The binder covers a patch of an ArsR family transcriptional regulator from Gluconacetobacter, formed mainly by a helix rich in serine, histidine and arginine and the loop leading into it.

Target: MARVECGYAHPDEETVSLEAIFHALSDPYRLRIVRALAASAVPMNCGDLSFGRPKSSMSHHFRILRASGVLHTASQGVEHMNSLRREMLDRRFPGLMAAVLGEIGHSATTEASARPLTPA

Starting binder: PTLEERFFNLLLKYFEEAKAAGVLGEWDVFEEIYDALEAEFGDDFEELMRIMVKVNEYAHDQGMSLKEAYALYKQ

This is the structural model for those sequences.
């Protein structure tokens, strides 16, 4: 069965649901993928995200993450480059990704010490 | 054969066909296979695929074939 090769299908922002996101993130490997992508300044190919899993299984996990709205995949020839739809997710579900990634409890102390802001 | 066995046999058939064609391991080929399985098994696809991914990861970790791993899983 031939697939359309215009790129991968990704859900429109307004159709992304919290339930689908929680389902996608309930697997330890998929959560590890999300964490790695969040820590990366650039998109990552599938090899960068294998963590010892077979490619056939990785394909399934990526399908779930894309369908949920968490993951964006762009084809560049035979390469498949992955990134988080972070801006959209932060807009639709404020605070969600920060909580998932453990970012909430650390930023206030570090930023306060690194930035001598007013009103003081 | 059970629904699960039908799923496994069709998955294995598709993997063998892709291997014979020299394209097993290409990302788009896995996507095509999974699209075909989803079309055939409908609402049952997600649970059946979840099982097969676990079996396949076990096979990979143990250095055995998917067929061998599934035989062990059934016991």
């Amino acid at each position: 069965m031939a697939r359309v090769e215009c790129g991968y299908a990704h859900p429109d922002e307004e159709t992304v649901s919290l339930e689908a996101i929680f389902h996608a993130l309930s697997d330890p490997y998929r959560l590890r993928i999300v964490r790695a992508l969040a820590a990366s300044a650039v998109p990552m190919n599938c090899g960068d995200l294998s963590f010892g899993r077979p490619k056939s299984s990785m394909s399934h996990h990526f399908r779930i993450l894309r369908a949920s709205g968490v993951l964006h995949t762009a084809s560049q020839g035979v390469e498949h480059m992955n990134s988080l739809r972070r801006e959209m997710l932060d807009r639709r579900f404020p605070g969600l990704m920060a909580a998932v990634l453990g970012e909430i409890g650390h930023s206030a102390t570090t930023e306060a010490s690194a930035r001598p802001l007013t009103p003081a | 054969p059970t629904l699960e066995e039908r799923f496994f046999n069709l998955l294995l058939k598709y993997f063998e066909e892709a291997k014979a064609a020299g394209v097993l391991g290409e990302w788009d080929v896995f996507e095509e296979i999974y699209d075909a399985l989803e079309a055939e098994f409908g609402d049952d696809f997600e649970e059946l695929m979840r099982i097969m991914v676990k079996v396949n990861e076990y096979a990979h970790d143990q250095g055995m074939s998917l067929k061998e791993a599934y035989a062990l899983y059934k016991q």

All structures and outcomes here are computed, and none has been checked by experiment. Each variant is compared with the template, the best design so far. Changes always refer to the binder.

## Positions 25, 30 and 46

What does G25S+F30L+E46L do? G25 hydrogen-bonds through its backbone to target K55, F30 rests against target K55 and S56, and E46 has no stable contact.

The predicted effect is strongly negative, with no reliable bound structure. The loop may need glycine's flexibility, or leucine may not replace the ring.

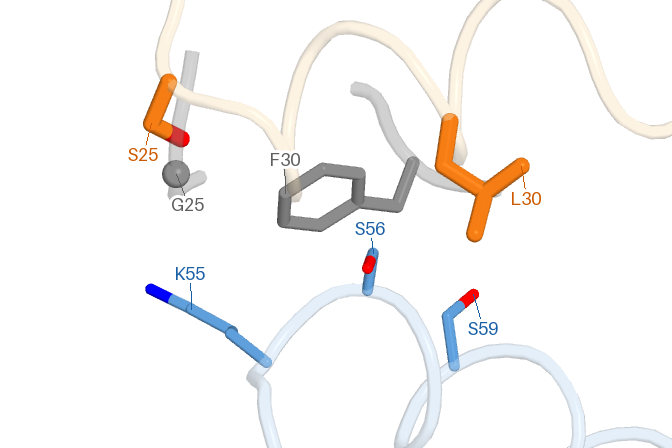
F30L and G25S near target K55, S56 and S59, with old side chains gray, new ones orange and target residues blue. Each close-up shows one of several predicted models, with close polar atoms joined by dashes; only those that persist from model to model count as bonds in the text.

## Positions 35, 49 and 57

How does D35P+M49F+E57D fare? D35 pairs with target R3 and R63, M49 touches target H60, and E57 meets target R53, P54, S57 and H61.

It is predicted to impair binding severely, leaving the placement uncertain. Proline probably disturbs helix 2, though the other changes may contribute.

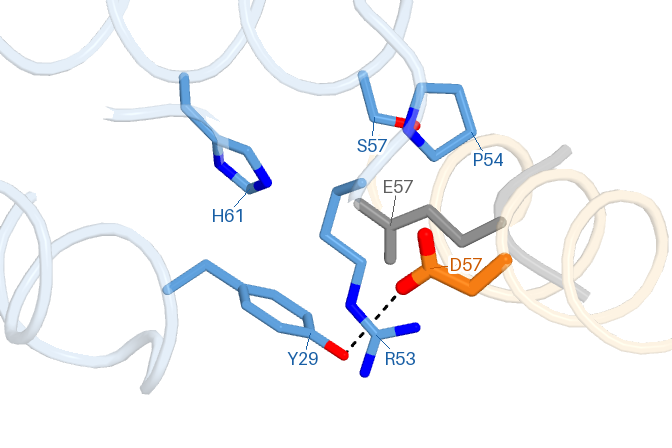
E57D beside target R53, P54, S57 and H61.

## Positions 50 and 53

What about R50S+V53I? R50 has no lasting contact, while V53 sits against target S57 and H60.

The pair is predicted to be very helpful and becomes the template. I53 keeps the same partners, binder S50 stays free, and binder D28 gains a hydrogen bond to target H80. Isoleucine's extra carbon may fill the space better, but neither change is tested alone.

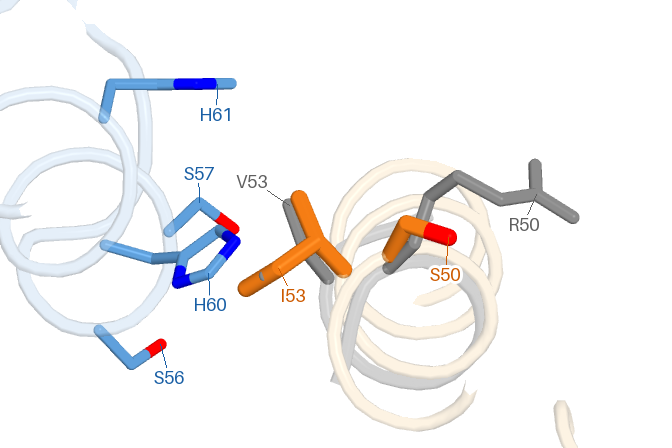
V53I and R50S near target S56, S57, H60 and H61.

## Position 31

What happens with E31Y? E31 forms salt bridges with target R3, R63 and R66, hydrogen-bonds to target S59 and touches target Y8.

This change is predicted to be very harmful, and no dependable complex emerges. A bulky, neutral ring probably suits this cluster of arginines poorly.

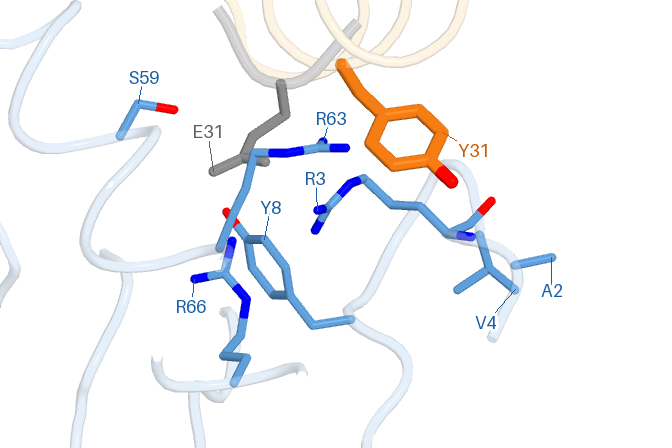
E31Y overlaid on the template's pose, near target R3, Y8, R63 and R66.

## Positions 45, 46 and 56

Where does F45K+E46A+N56K lead? F45 grazes target H60, E46 hydrogen-bonds to target H23, and N56 to target S56 and S57.

Predicted binding suffers greatly, with no convincing pose. The lysines add positive charge toward an already basic surface, and one may disrupt asparagine's hydrogen bonds.

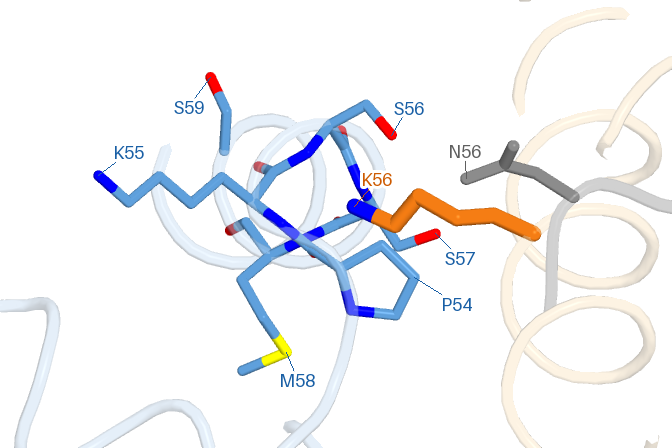
N56K overlaid on the template's pose, near target S56 and S57.

## Positions 15, 31 and 35

How does the target receive F15Y+E31I+D35F? F15 touches target S56, while E31 and D35 both pair with target R3 and R63.

The predicted effect is strongly negative, and the binder finds no trustworthy position. Hydrophobic replacements likely leave the arginines without charge partners.

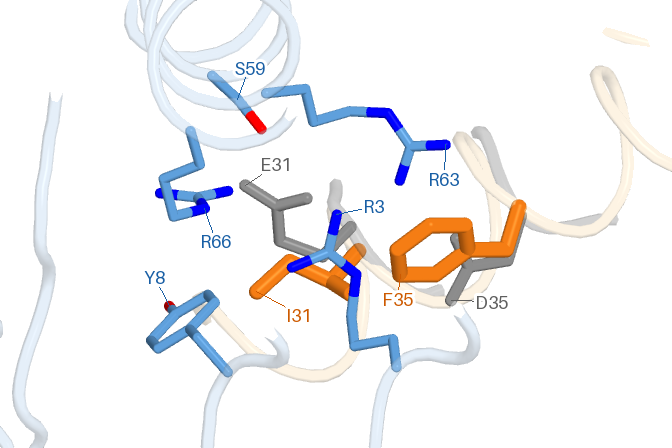
E31I and D35F overlaid on the template's pose, near target R3, R63 and R66.

## Position 30

What follows from F30W? F30 lies against target K55, S56 and S59.

The larger ring is predicted to impair binding greatly. W30 still reaches target K55 and S56 but not S59. Binder D28 and E31 lose touch with target Y8, and E31 no longer nestles against target R63, suggesting that the added bulk nudges helix 2.

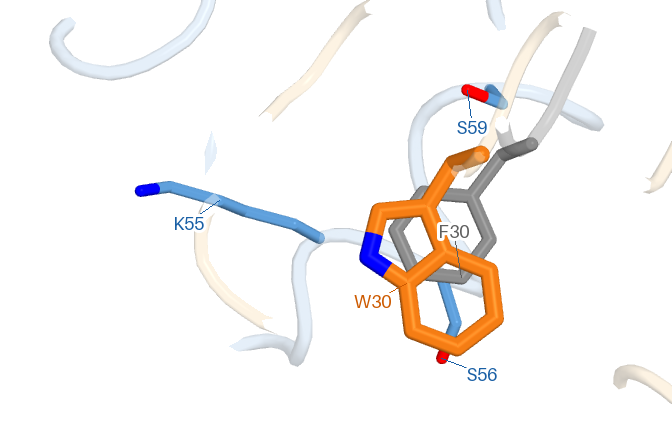
F30W beside target K55, S56 and S59.

## Positions 31 and 57

What does E31Y+E57R bring? E31 faces the target's arginine cluster, and E57 pairs with target R53 and hydrogen-bonds to target S57.

The combination is predicted to be very harmful, with no credible pose. Arginine might repel target R53, but E31Y alone already has this outcome.

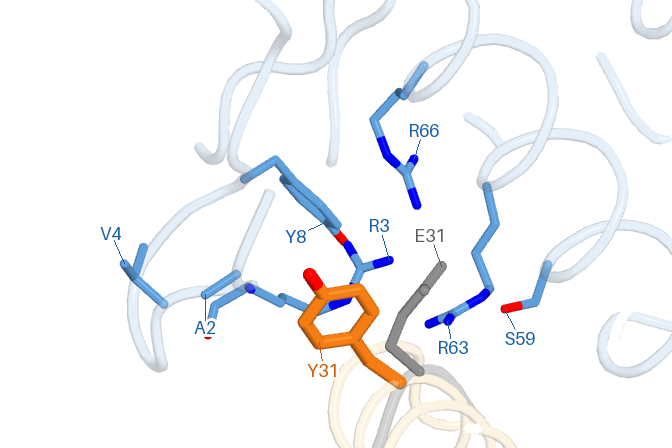
E31Y overlaid on the template's pose, near target R3, R63 and R66.

## Positions 46 and 57

And E46P+E57S? E46 hydrogen-bonds to target H23, and E57 engages target R53 and S57.

Here the predicted effect is strongly negative. The binder docks differently, with P46 free and its new serine hydrogen-bonded to target R91. A proline in helix 3 and a lost salt bridge could both undermine the original arrangement.

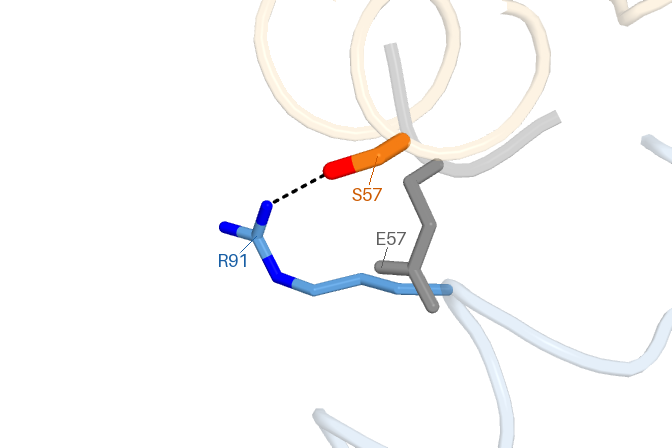
E57S near target R91, with the old binder overlaid on the new pose.

## Positions 30, 34 and 53

What comes of F30V+Y34P+I53G? F30 covers target K55, S56 and S59, and I53 touches target S57 and H60. Y34 hydrogen-bonds to the backbone of target S56 and leans on target S59, H60 and R63.

The variant is predicted to impair binding severely and cannot be placed reliably. Each change shrinks a contacting side chain, and proline and glycine tend to destabilize helices.

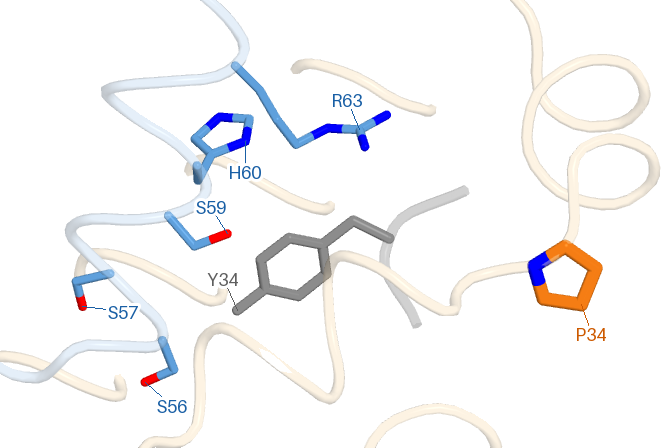
Y34P overlaid on the template's pose, near target S56, S59, H60 and R63.

## Positions 30, 31 and 35

How does F30M+E31N+D35F compare? F30 sits by target K55 and S56, and E31 and D35 share target R3 and R63.

Its predicted effect is strongly negative, with no well-defined complex. Asparagine is polar but uncharged, so lost salt bridges may matter, as may the missing ring at 30.

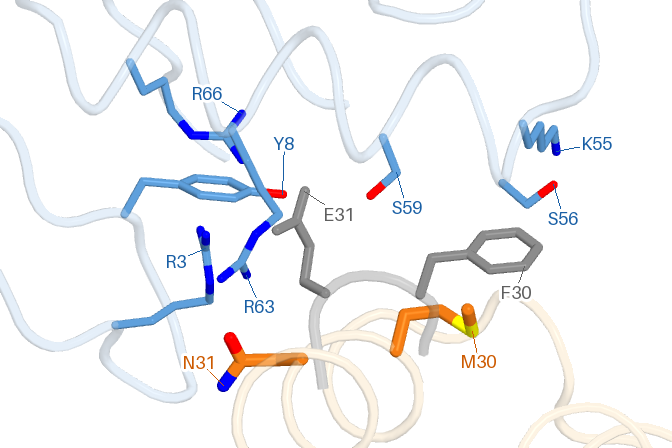
E31N and F30M overlaid on the template's pose, near target K55, S56, R63 and R66.

## Positions 38 and 57

What does E38R+E57T change? E38 forms a salt bridge with target R63, and E57 with target R53.

Together they are predicted to be very harmful, and the pose becomes uncertain. Both acids disappear, and binder R38 would probably repel target R63.

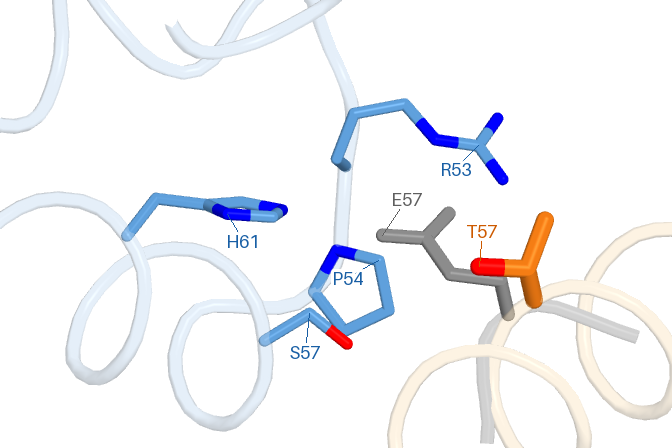
E57T overlaid on the template's pose, near target R53 and S57.

## Positions 15, 35 and 61

What results from F15E+D35N+D61S? F15 touches target S56, D35 pairs with target R3 and R63, and D61 with target R53.

This set is predicted to impair binding. E15 and S61 make no stable contact, and N35 only hydrogen-bonds to target R63. Weaker charge pairing and the lost ring are both plausible causes.

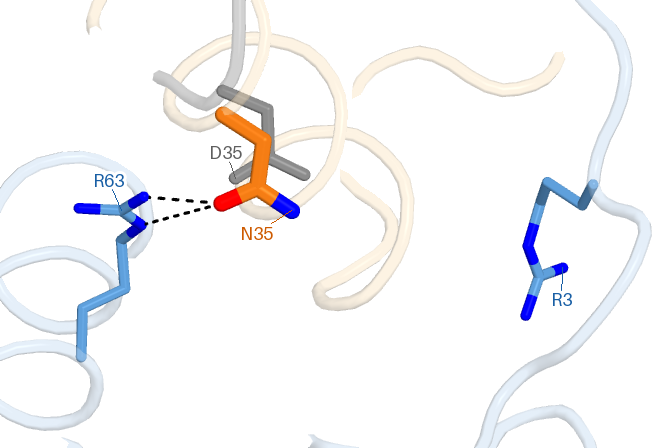
D35N beside target R3 and R63.

## Position 52

What is the effect of M52F? M52 has no lasting contact with the target.

It is predicted to improve binding, and the variant becomes the template. F52 reaches target S56, although binder E46 loses its hydrogen bond to target H23. The ring may fill a gap at the interface.

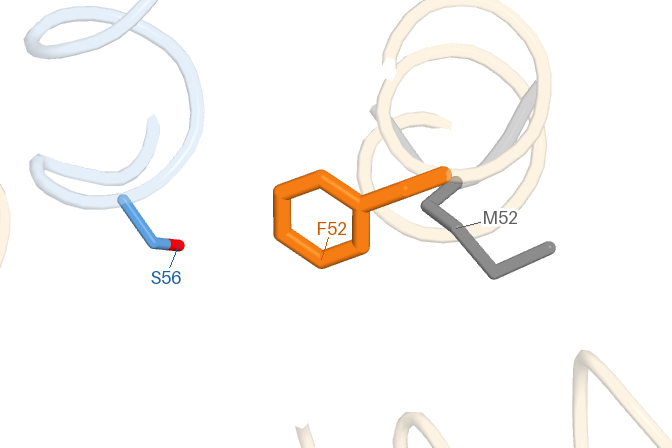
M52F beside target S56.

## Positions 19, 31 and 46

How does K19E+E31D+E46L turn out? K19 has no stable contact, and E46 grazes target H60. E31 pairs with target R63 and R66, hydrogen-bonds to target S59 and touches target Y8.

The predicted effect is positive, making this the template. D31 keeps the salt bridges, loses the bond to target S59, and hydrogen-bonds to target Y8 and, through a backbone interaction, R63. L46 brushes target H60 and I64, while E19 stays free. The shorter acid may fit better, though no change is isolated.

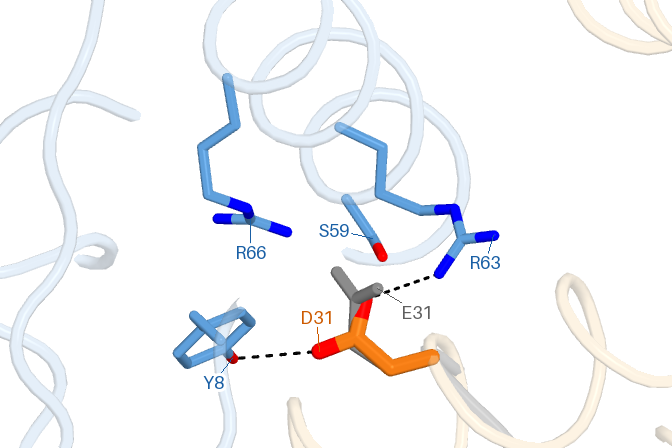
E31D among target Y8, S59, R63 and R66.

## Positions 28, 53 and 60

What happens with D28G+I53V+H60P? D28 hydrogen-bonds to target H80, and I53 touches target S57 and H60. Binder H60 rests on target P54 and hydrogen-bonds to the backbone of target G52.

The variant is predicted to be very harmful. G28 loses its contact, V53 keeps its partners, and P60 only skims target P54. Despite some added contact with target P54 and S56, binder W27 leaves target H80 and binder E57 releases target R53 and S57. Proline may distort helix 3.

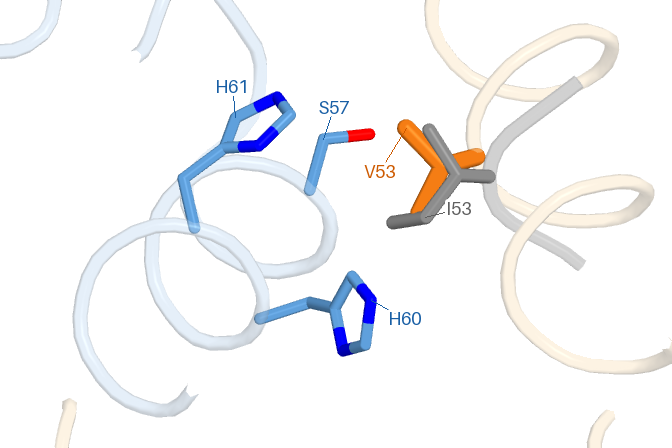
I53V near target S57, H60 and H61.

## What the target wants

The best design carries K19E+E31D+E46L+R50S+M52F+V53I and is predicted to bind far better than the start, with a confidently modelled interface.

Final binder: PTLEERFFNLLLKYFEEAEAAGVLGEWDVFDEIYDALEAEFGDDFLELMSIFIKVNEYAHDQGMSLKEAYALYKQ

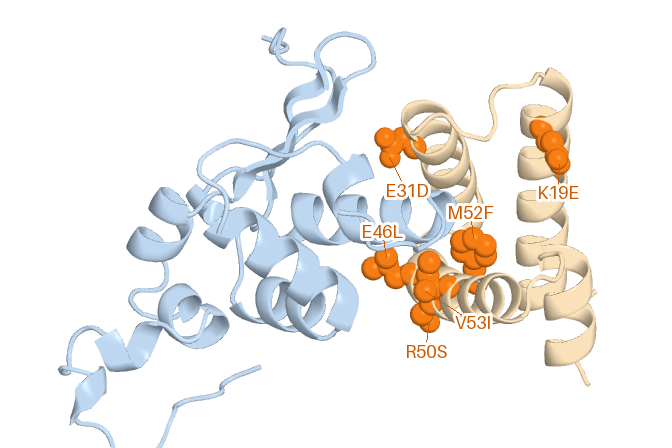
The final complex, target pale blue and binder pale orange, with changed side chains as orange spheres.

The predictions favor acids facing the target's arginines: binder D31, D35 and E38 around target R63, with D31 also reaching target R66, and binder E57 and D61 at target R53.

They also favor close-fitting rings and hydrophobic groups along the target helix: binder F15, F30, Y34, M49 and I53, plus W27, which is never varied. Phenylalanine beats methionine at 52, although its contact with target S56 does not persist in the final design. Binder G25, D28, N56 and H60 add hydrogen bonds.

The predictions argue against tyrosine at 31 and tryptophan at 30. With less certainty, since these changes come in combinations, they also disfavor neutralizing or reversing the arginine-facing acids and putting proline in the contacting helices.